A minibinder against an mRNA interferase from Bacilli

The binder covered a largely hydrophobic surface of its target, an mRNA interferase from Bacilli. This surface ran from the C-terminal helix and its phenylalanine-rich tail across to neighbouring strands and loops, with a few charged side chains among them. All structures and binding outcomes described here were computed, and none was measured in an experiment.

Target sequence: MIKQADIVTVDFEPSKGHEIQKRRPALVMSRNEYNKSTPLIIVCPITSTQRNRPFLIPLKQPVKDGTLDKQSKVNTIQVYSLDSTKQGGRNVQVIGHLDDDEFYVIAQYLMQNFNFKF

Starting binder, with 71 residues and three helices: MIYDVSNPQDRKQIEAFLDLIGEAAVGVKGQEKIDVEAVRQKYKEKTGKDVSLEEIKALLERIAEEFKKNQ

Predicted starting complex, target first:
């Protein structure tokens, strides 16, 4: 259901008590087999900012949902492992999907940030 | 290092990295011991590169540290 290169909205910090839930867009980095066989997805958050940083990679086109805009960028120095099950309560919702070429360009930035050399 | 995403071998390396990320996350979340030799063999099968057990361990530990910060 949730696929690699999907853009999702997800509750990063489920609310408890007075705290407001922090629902944010994110890019799914983990492979389809991982997403199917574990209760987890691996994501990089997407932020809307005019700031340009080497690790903030702009999305080419905003997806149709209206959640993203022309300033939306994938934050490739933050990686999260999130419970994607209904019991996890993060309410993961797919709102778009990147084509392969765009996805792998972004994924290599994540790899570079870990100084991966193999 | 610059990767060409149209190059199948470079694409395989990116996917192998994403597999390592996933393995580290399962270890952190589930408190399960990672079978590092199995991870090493899967990496070799996917990329053709024979990375040492110590290098695989070091990378998995580094990735795990990032997940611990973000939980």
């Amino acid at each position: 259901m949730i696929k690699q290169a999907d853009i999702v909205t997800v509750d990063f910090e489920p609310s408890k008590g007075h705290e407001i839930q922090k629902r944010r867009p994110a890019l799914v980095m983990s492979r389809n087999e991982y997403n199917k066989s574990t209760p987890l997805i691996i994501v990089c958050p997407i932020t809307s900012t005019q700031r340009n940083r080497p690790f903030l990679i702009p999305l080419k086109q905003p997806v149709k949902d209206g959640t993203l805009d022309k300033q939306s960028k994938v934050n490739t120095i933050q990686v999260y492992s999130l419970d994607s099950t209904k019991q996890g309560g993060r309410n993961v919702q797919v709102i778009g999907h990147l084509d392969d070429d765009e996805f792998y360009v972004i994924a290599q930035y994540l790899m570079q940030n870990f100084n991966f050399k193999f | 290092m610059i990767y060409d995403v149209s190059n199948p071998q470079d694409r395989k390396q990116i996917e192998a990295f994403l597999d390592l990320i996933g393995e580290a996350a399962v270890g952190v979340k589930g408190q399960e011991k990672i079978d590092v030799e199995a991870v090493r063999q899967k990496y070799k099968e996917k990329t053709g590169k024979d990375v040492s057990l110590e290098e695989i361990k070091a990378l998995l530990e580094r990735i795990a540290e990032e997940f611990k910060k973000n939980q």

Helix 1 of the binder supplied much of the starting interface, the N-terminal loop lay against the target's C-terminal helix, and all three helices met the target's tail. Each mutant was compared with the baseline, meaning the best design up to that point.

R62F was predicted to bind far worse than the starting design. Arg62, in helix 3, had rested against target Phe114 and hydrogen-bonded to its backbone. The mutant could not be placed reliably on the target, so its contacts were unknown. A phenylalanine side chain cannot make that hydrogen bond, which may have mattered more than matching an aromatic neighbour.

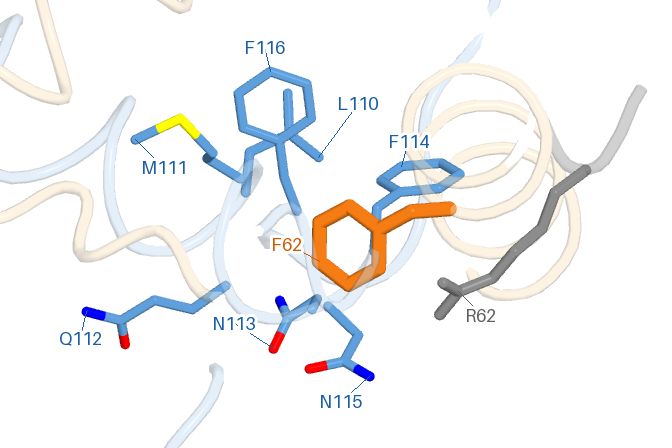
R62F overlaid on the earlier pose near target Phe114 and Asn115, with the old side chain gray, the new one orange and target residues blue. These views use one predicted model apiece and draw its polar contacts as dashes; the discussion ignores those that don't recur across predictions.

With Y3G/K29R, predicted affinity decreased sharply. Tyr3, in the N-terminal loop, had lain against target Gln108 and Met111, while Lys29 in helix 1 had touched target Leu40 and hydrogen-bonded to the backbone of Ser81. No dependable complex emerged. Glycine removes the ring and loosens the chain, whereas arginine keeps the charge, but their effects could not be separated.

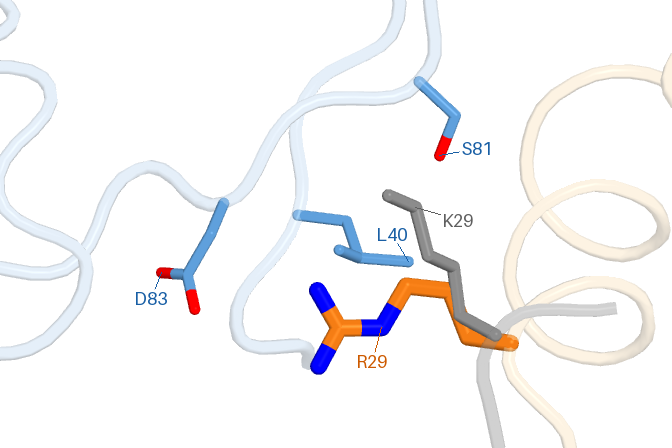
K29R beside target Leu40, Ser81 and Asp83.

Y3W/V51S was predicted to destabilize the complex greatly. It enlarged the ring facing target Gln108 and Met111 and put a polar serine where Val51, in a binder loop, had met target Phe118. The binding mode became uncertain, and either crowding or lost hydrophobic contact could have been responsible.

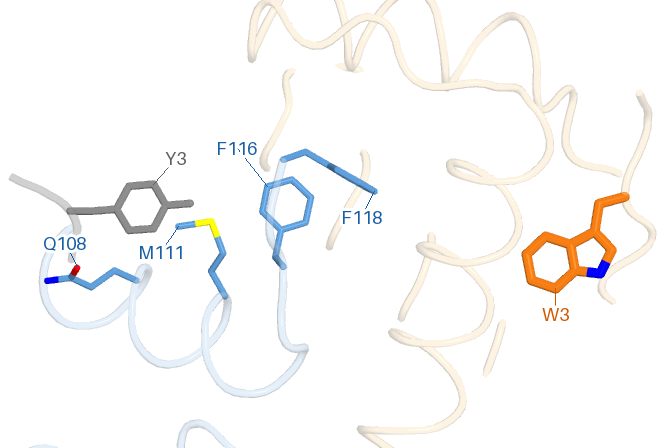
Y3W overlaid on the earlier pose near target Gln108 and Met111.

L20M left predicted affinity about the same. Leucine and methionine at this helix 1 position both leaned on target Phe116, so one hydrophobic side chain apparently stood in for the other. The starting design remained the baseline.

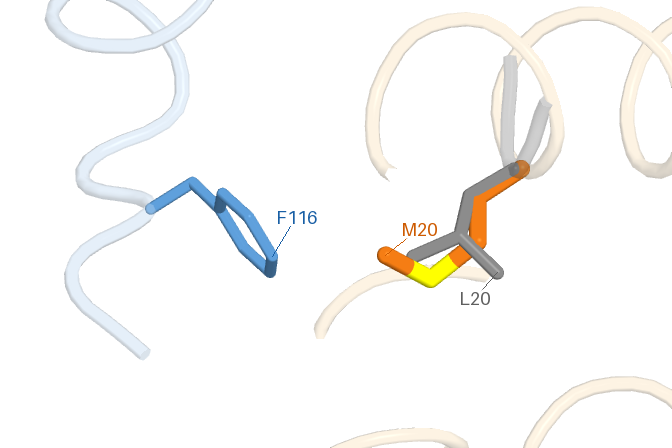
L20M beside target Phe116.

M1Q/R62E was predicted to boost binding and became the baseline. Binder residue 1 kept its hydrogen bond to target Gln112, made through its own backbone. Glu62 still touched target Phe114, but now also contacted Asn115 and hydrogen-bonded to that residue's backbone instead. Elsewhere, binder Ile56 replaced Lys49 in packing against target Phe118, and binder Glu15 lost a hydrogen bond to target Gln4. Taken with R62F, this suggested that position 62 suited a polar side chain able to engage the tail's backbone, although neither new edit was tested alone.

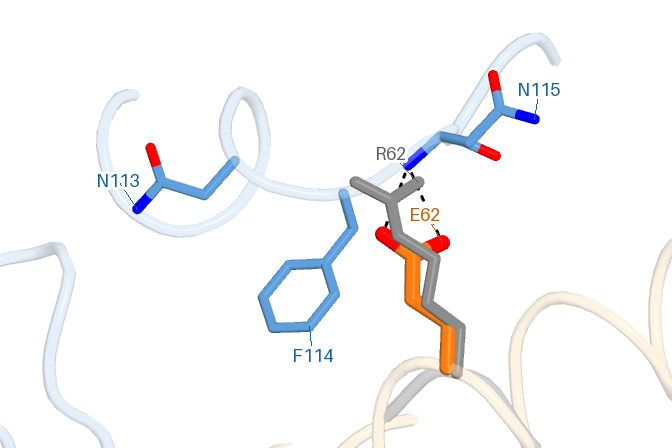
R62E beside target Asn113, Phe114 and Asn115.

The predicted effect of F17I/F67V was strongly negative. Phe17 in helix 1 had sat among target Leu110, Met111, Phe114 and Phe116, and Phe67 in helix 3 had covered target Ile42, Val79, Tyr80 and Ser81. The mutant had no trustworthy placement. Both replacements are smaller and branch at the beta carbon, so they may have left gaps or strained their helices.

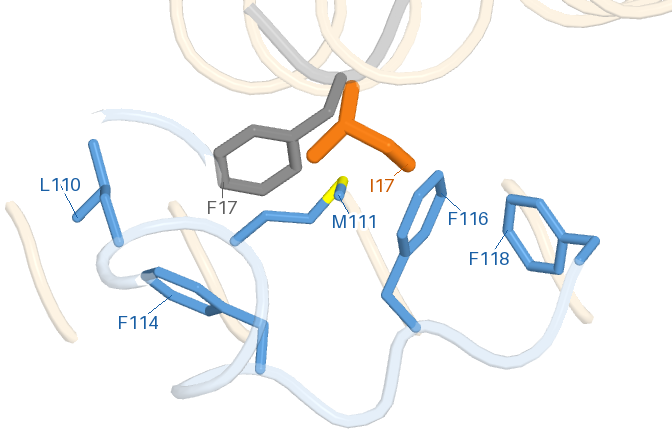
F17I overlaid on the earlier pose among target Leu110, Met111, Phe114 and Phe116.

D19K/Y43V was predicted to diminish binding severely. Asp19 in helix 1 had formed a salt bridge with target Arg31, and Tyr43 in helix 2 had pressed against target Phe116 and Phe118. The new contacts were unresolved, but lysine would bring a like charge toward the arginine, and valine would lack the reach of the ring. Either could have caused the loss.

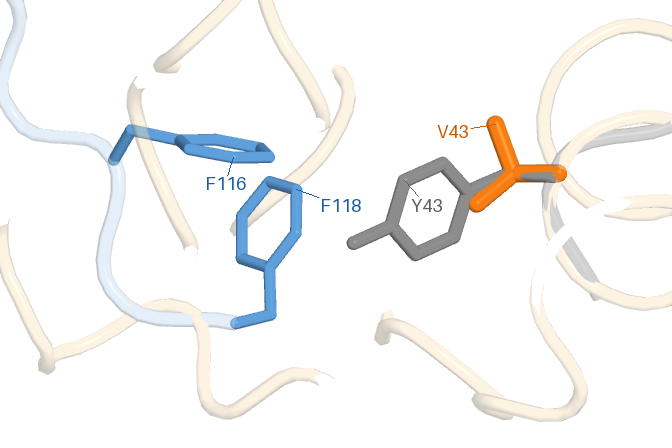
Y43V overlaid on the earlier pose beside target Phe116 and Phe118.

For Q1M/L18H, predicted affinity decreased steeply, and no reliable arrangement was found. Binder residue 1 had made the same backbone hydrogen bond to target Gln112 as either methionine or glutamine. Suspicion therefore fell more on helix 1, where polar histidine replaced a leucine lying against target Phe103, although that edit was not isolated.

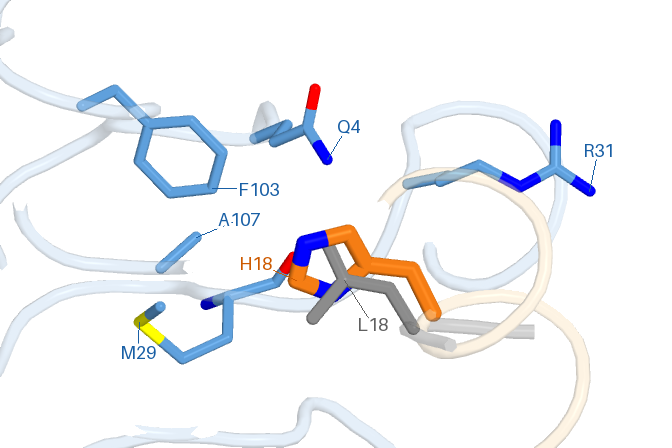
L18H overlaid on the earlier pose near target Met29, Phe103 and Ala107.

K69A was predicted to bind much worse. Lys69 in helix 3 had made no consistent contact with the target, yet the alanine mutant could not be positioned with confidence. The contacts did not explain this result.

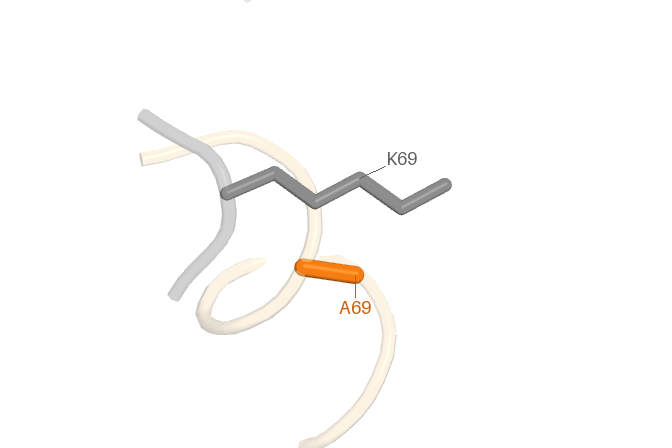
K69A, with no target residue near enough to be drawn.

Q13I had an essentially neutral predicted effect and was not kept. Gln13 in helix 1 had hydrogen-bonded to the backbone of target Phe118, whereas isoleucine rested on target Phe116. Binder Lys49 regained its packing against target Phe118, and binder Gln1 lost its bond to target Gln112. Added packing seemed to offset the lost hydrogen bonds.

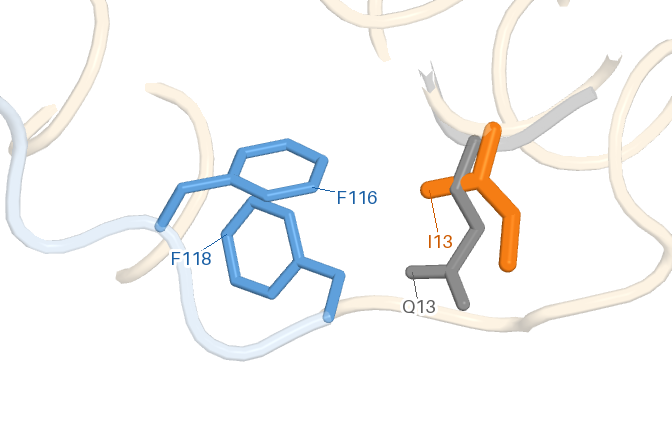
Q13I beside target Phe116 and Phe118.

Predicted affinity increased with F67L, which was carried forward. Leucine in helix 3 kept contact with target Val79 and Tyr80 but gave up Ile42 and Ser81. In helix 1, Gln13 now touched target Phe116, Leu18 reached target Met29 and Glu15 recovered its hydrogen bond to target Gln4, while Ile21 left target Phe114. The smaller side chain may have let the binder settle differently. Valine, smaller still, had fared badly here, but only in company with F17I.

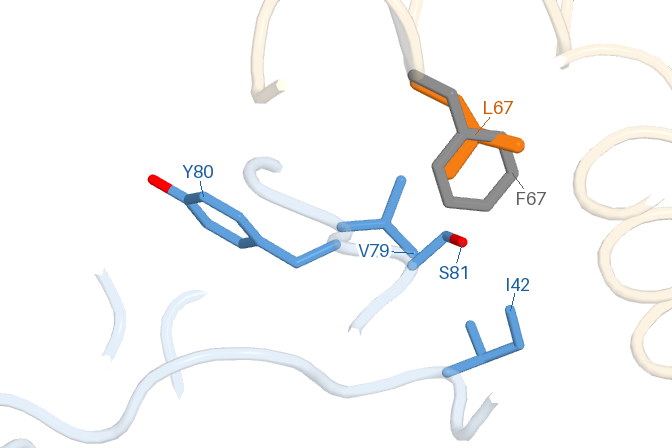
F67L near target Ile42, Val79, Tyr80 and Ser81.

V26L/L59I was predicted to stabilize the complex and gave the next baseline. In helix 1, Val26 had touched only target Tyr34, while the longer leucine also reached Thr38 and Leu40. In helix 3, residue 59 stayed on target Phe116 and traded Phe118 for Phe114. Binder Leu20 picked up contact with target Phe116 as binder Gln13 lost it. Fuller hydrophobic packing was a plausible reason, though the gain could be credited only to the pair.

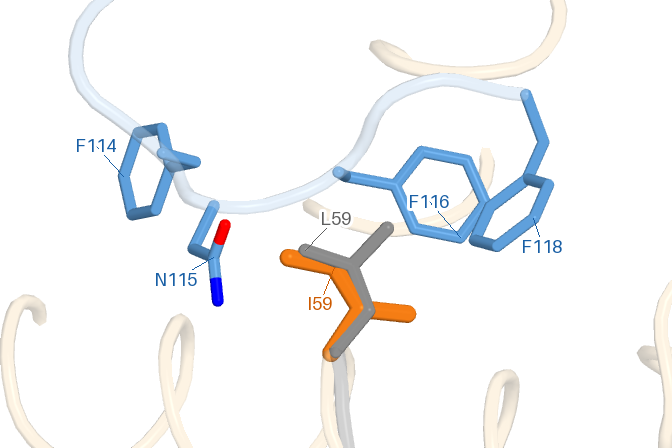
L59I beside target Phe114, Phe116 and Phe118.

V5I had a large negative predicted effect. Val5, in the N-terminal loop, had fitted against target Tyr104 and Val105, and the mutant had no well-defined position. Isoleucine adds only one carbon, so the result hinted at a tight fit against the target helix.

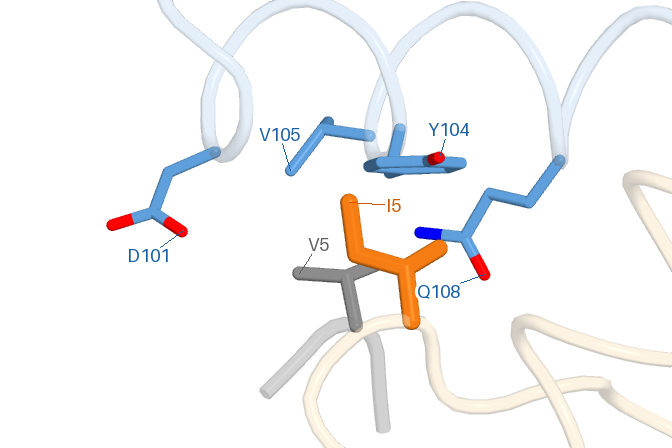
V5I overlaid on the earlier pose near target Asp101, Tyr104, Val105 and Gln108.

G22E was predicted to bind about as well as the baseline and was not retained. Glu22 in helix 1 kept glycine's backbone hydrogen bond to target Tyr34 and added packing against Ser30, Arg31 and Tyr34. It also formed a salt bridge with target Arg31 and hydrogen-bonded to its backbone, and binder Ile14 reached target Gln108. However, binder Arg11 lost its salt bridge to target Asp100, and binder Glu15 lost contacts with target Gln4 and Arg31. Local gains appeared to be cancelled further along the helix.

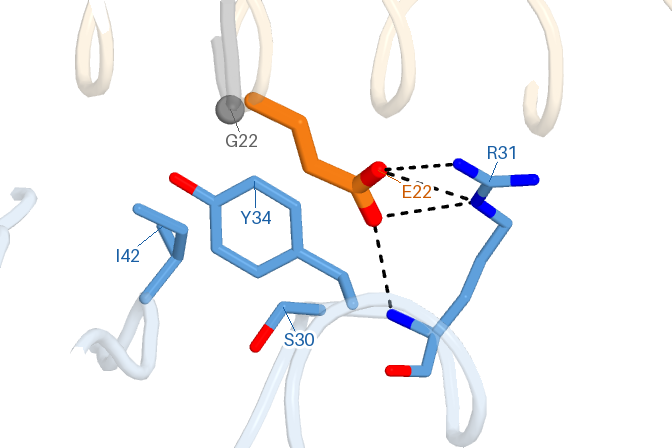
G22E beside target Ser30, Arg31 and Tyr34.

F17N was predicted to diminish binding greatly, leaving no credible bound arrangement. The Phe17 ring in helix 1 had bridged target Met111, Phe114 and Phe116, where the target's helix gives way to its tail. A small polar amide probably could neither fill that space nor find hydrogen-bond partners there. This single edit supported the importance of Phe17 that F17I/F67V had only suggested.

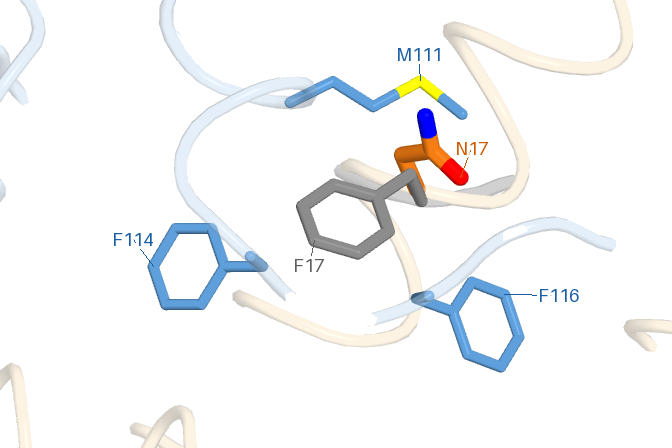
F17N overlaid on the earlier pose among target Met111, Phe114 and Phe116.

With Y3L/L20M, predicted affinity decreased markedly. Binder Tyr3 had covered target Gln108 and Met111, and binder Leu20 had touched target Phe116, but the new side chains could not be located reliably. Loss of the ring was one possible cause. Methionine could not be excused, since its neutral result had come on an earlier baseline.

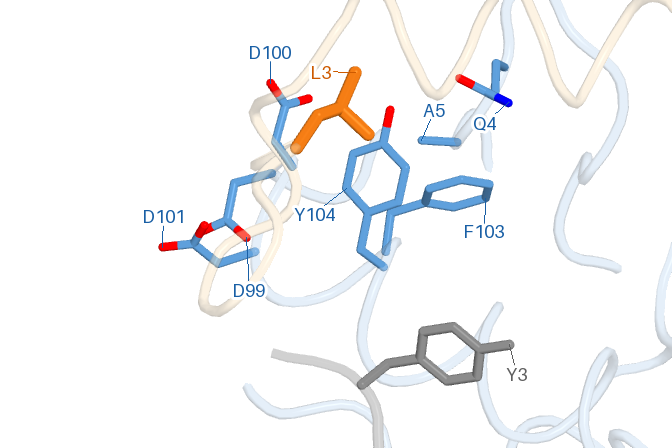
Y3L overlaid on the earlier pose, with target Gln4, Asp100, Phe103 and Tyr104 among the residues drawn.

N70T made no appreciable difference to predicted binding, and the baseline stood. Threonine, near the end of helix 3, preserved asparagine's hydrogen bond to the backbone of target Val79 and its contact with Tyr80, adding packing against Val79. Binder Gln1, Arg11 and Leu26 lost their links to target Gln112, Asp100 and Leu40, respectively. Either small polar side chain seemed adequate here.

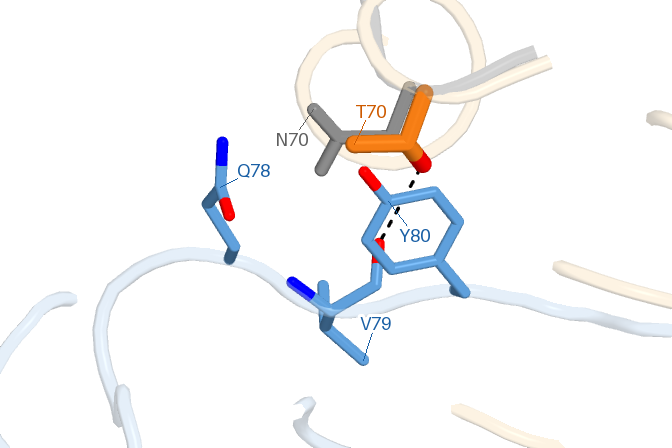
N70T beside target Gln78, Val79 and Tyr80.

L20M/G22E was predicted to destabilize the complex severely. In helix 1, Leu20 had leaned on target Phe116 and the Gly22 backbone had bonded to target Tyr34. The mutant's geometry was too uncertain to explain the loss. Since G22E alone had been neutral on this baseline, either methionine no longer suited position 20 or the edits were incompatible. Separately harmless edits were not necessarily harmless together.

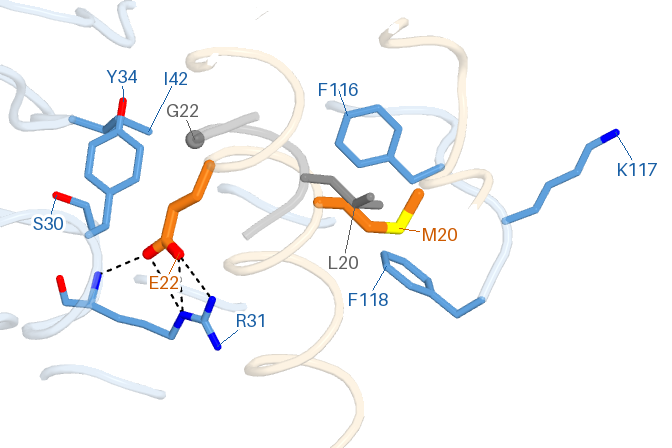
L20M/G22E with target Arg31, Tyr34, Phe116 and Phe118.

Y3L/E15G was predicted to bind far worse, with no convincing complex. It removed both the loop's ring from target Gln108 and Met111 and the helix 1 glutamate that had hydrogen-bonded to target Gln4 and Tyr104. Glycine may also have weakened the helix. Every mutant that replaced Tyr3 had fared badly, but each carried a second edit.

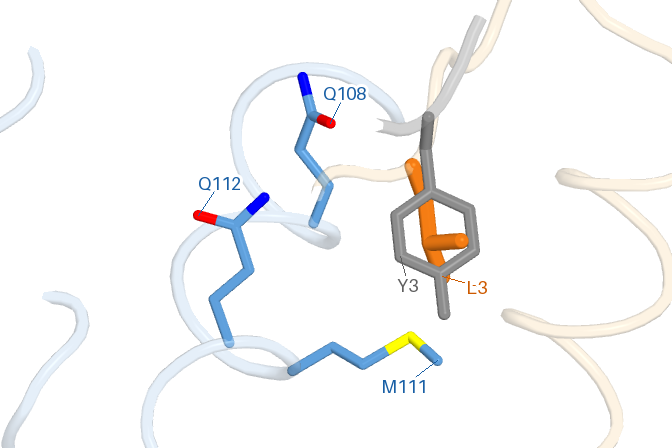
Y3L overlaid on the earlier pose beside target Gln108, Met111 and Gln112.

The best design overall carried M1Q/V26L/L59I/R62E/F67L. It was predicted to bind far better than the start, and its interface was modelled with confidence.

Final sequence: QIYDVSNPQDRKQIEAFLDLIGEAALGVKGQEKIDVEAVRQKYKEKTGKDVSLEEIKAILEEIAEELKKNQ

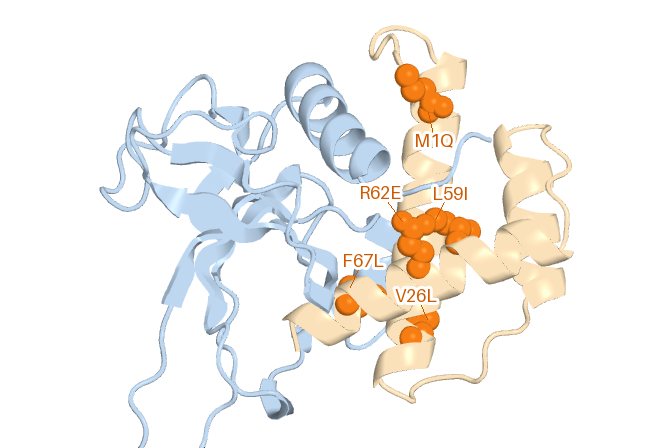
The whole final complex, with the target pale blue, the binder pale orange and side chains that differ from the start as orange spheres.

The predictions favored a binder that surrounded the target's tail residues Phe114, Phe116 and Phe118 with hydrophobic side chains. Binder Phe17 had the clearest support, accompanied by Leu20, Tyr43, Val51 and Ile59. Leucine suited binder position 18 against target Met29 and Phe103, position 26 against target Tyr34 and Leu40, and position 67 against target Val79 and Tyr80. Along the target's C-terminal helix, the predictions favored keeping binder Val5 and, less certainly, Tyr3.

Around this core, the favored design placed Glu62 and a small polar residue at 70 where they could hydrogen-bond to the target's backbone. Its Glu15 bonded to target Gln4 and Tyr104, and its Asp19 paired with target Arg31. The predictions argued most directly against a small polar residue at binder position 17, phenylalanine at 62, isoleucine at 5, alanine at 69 and the pairing of Met20 with Glu22. On the weaker evidence of double edits, they also favored avoiding polar residues at 18 and 51, a positive charge at 19 and much smaller side chains at 15 and 43.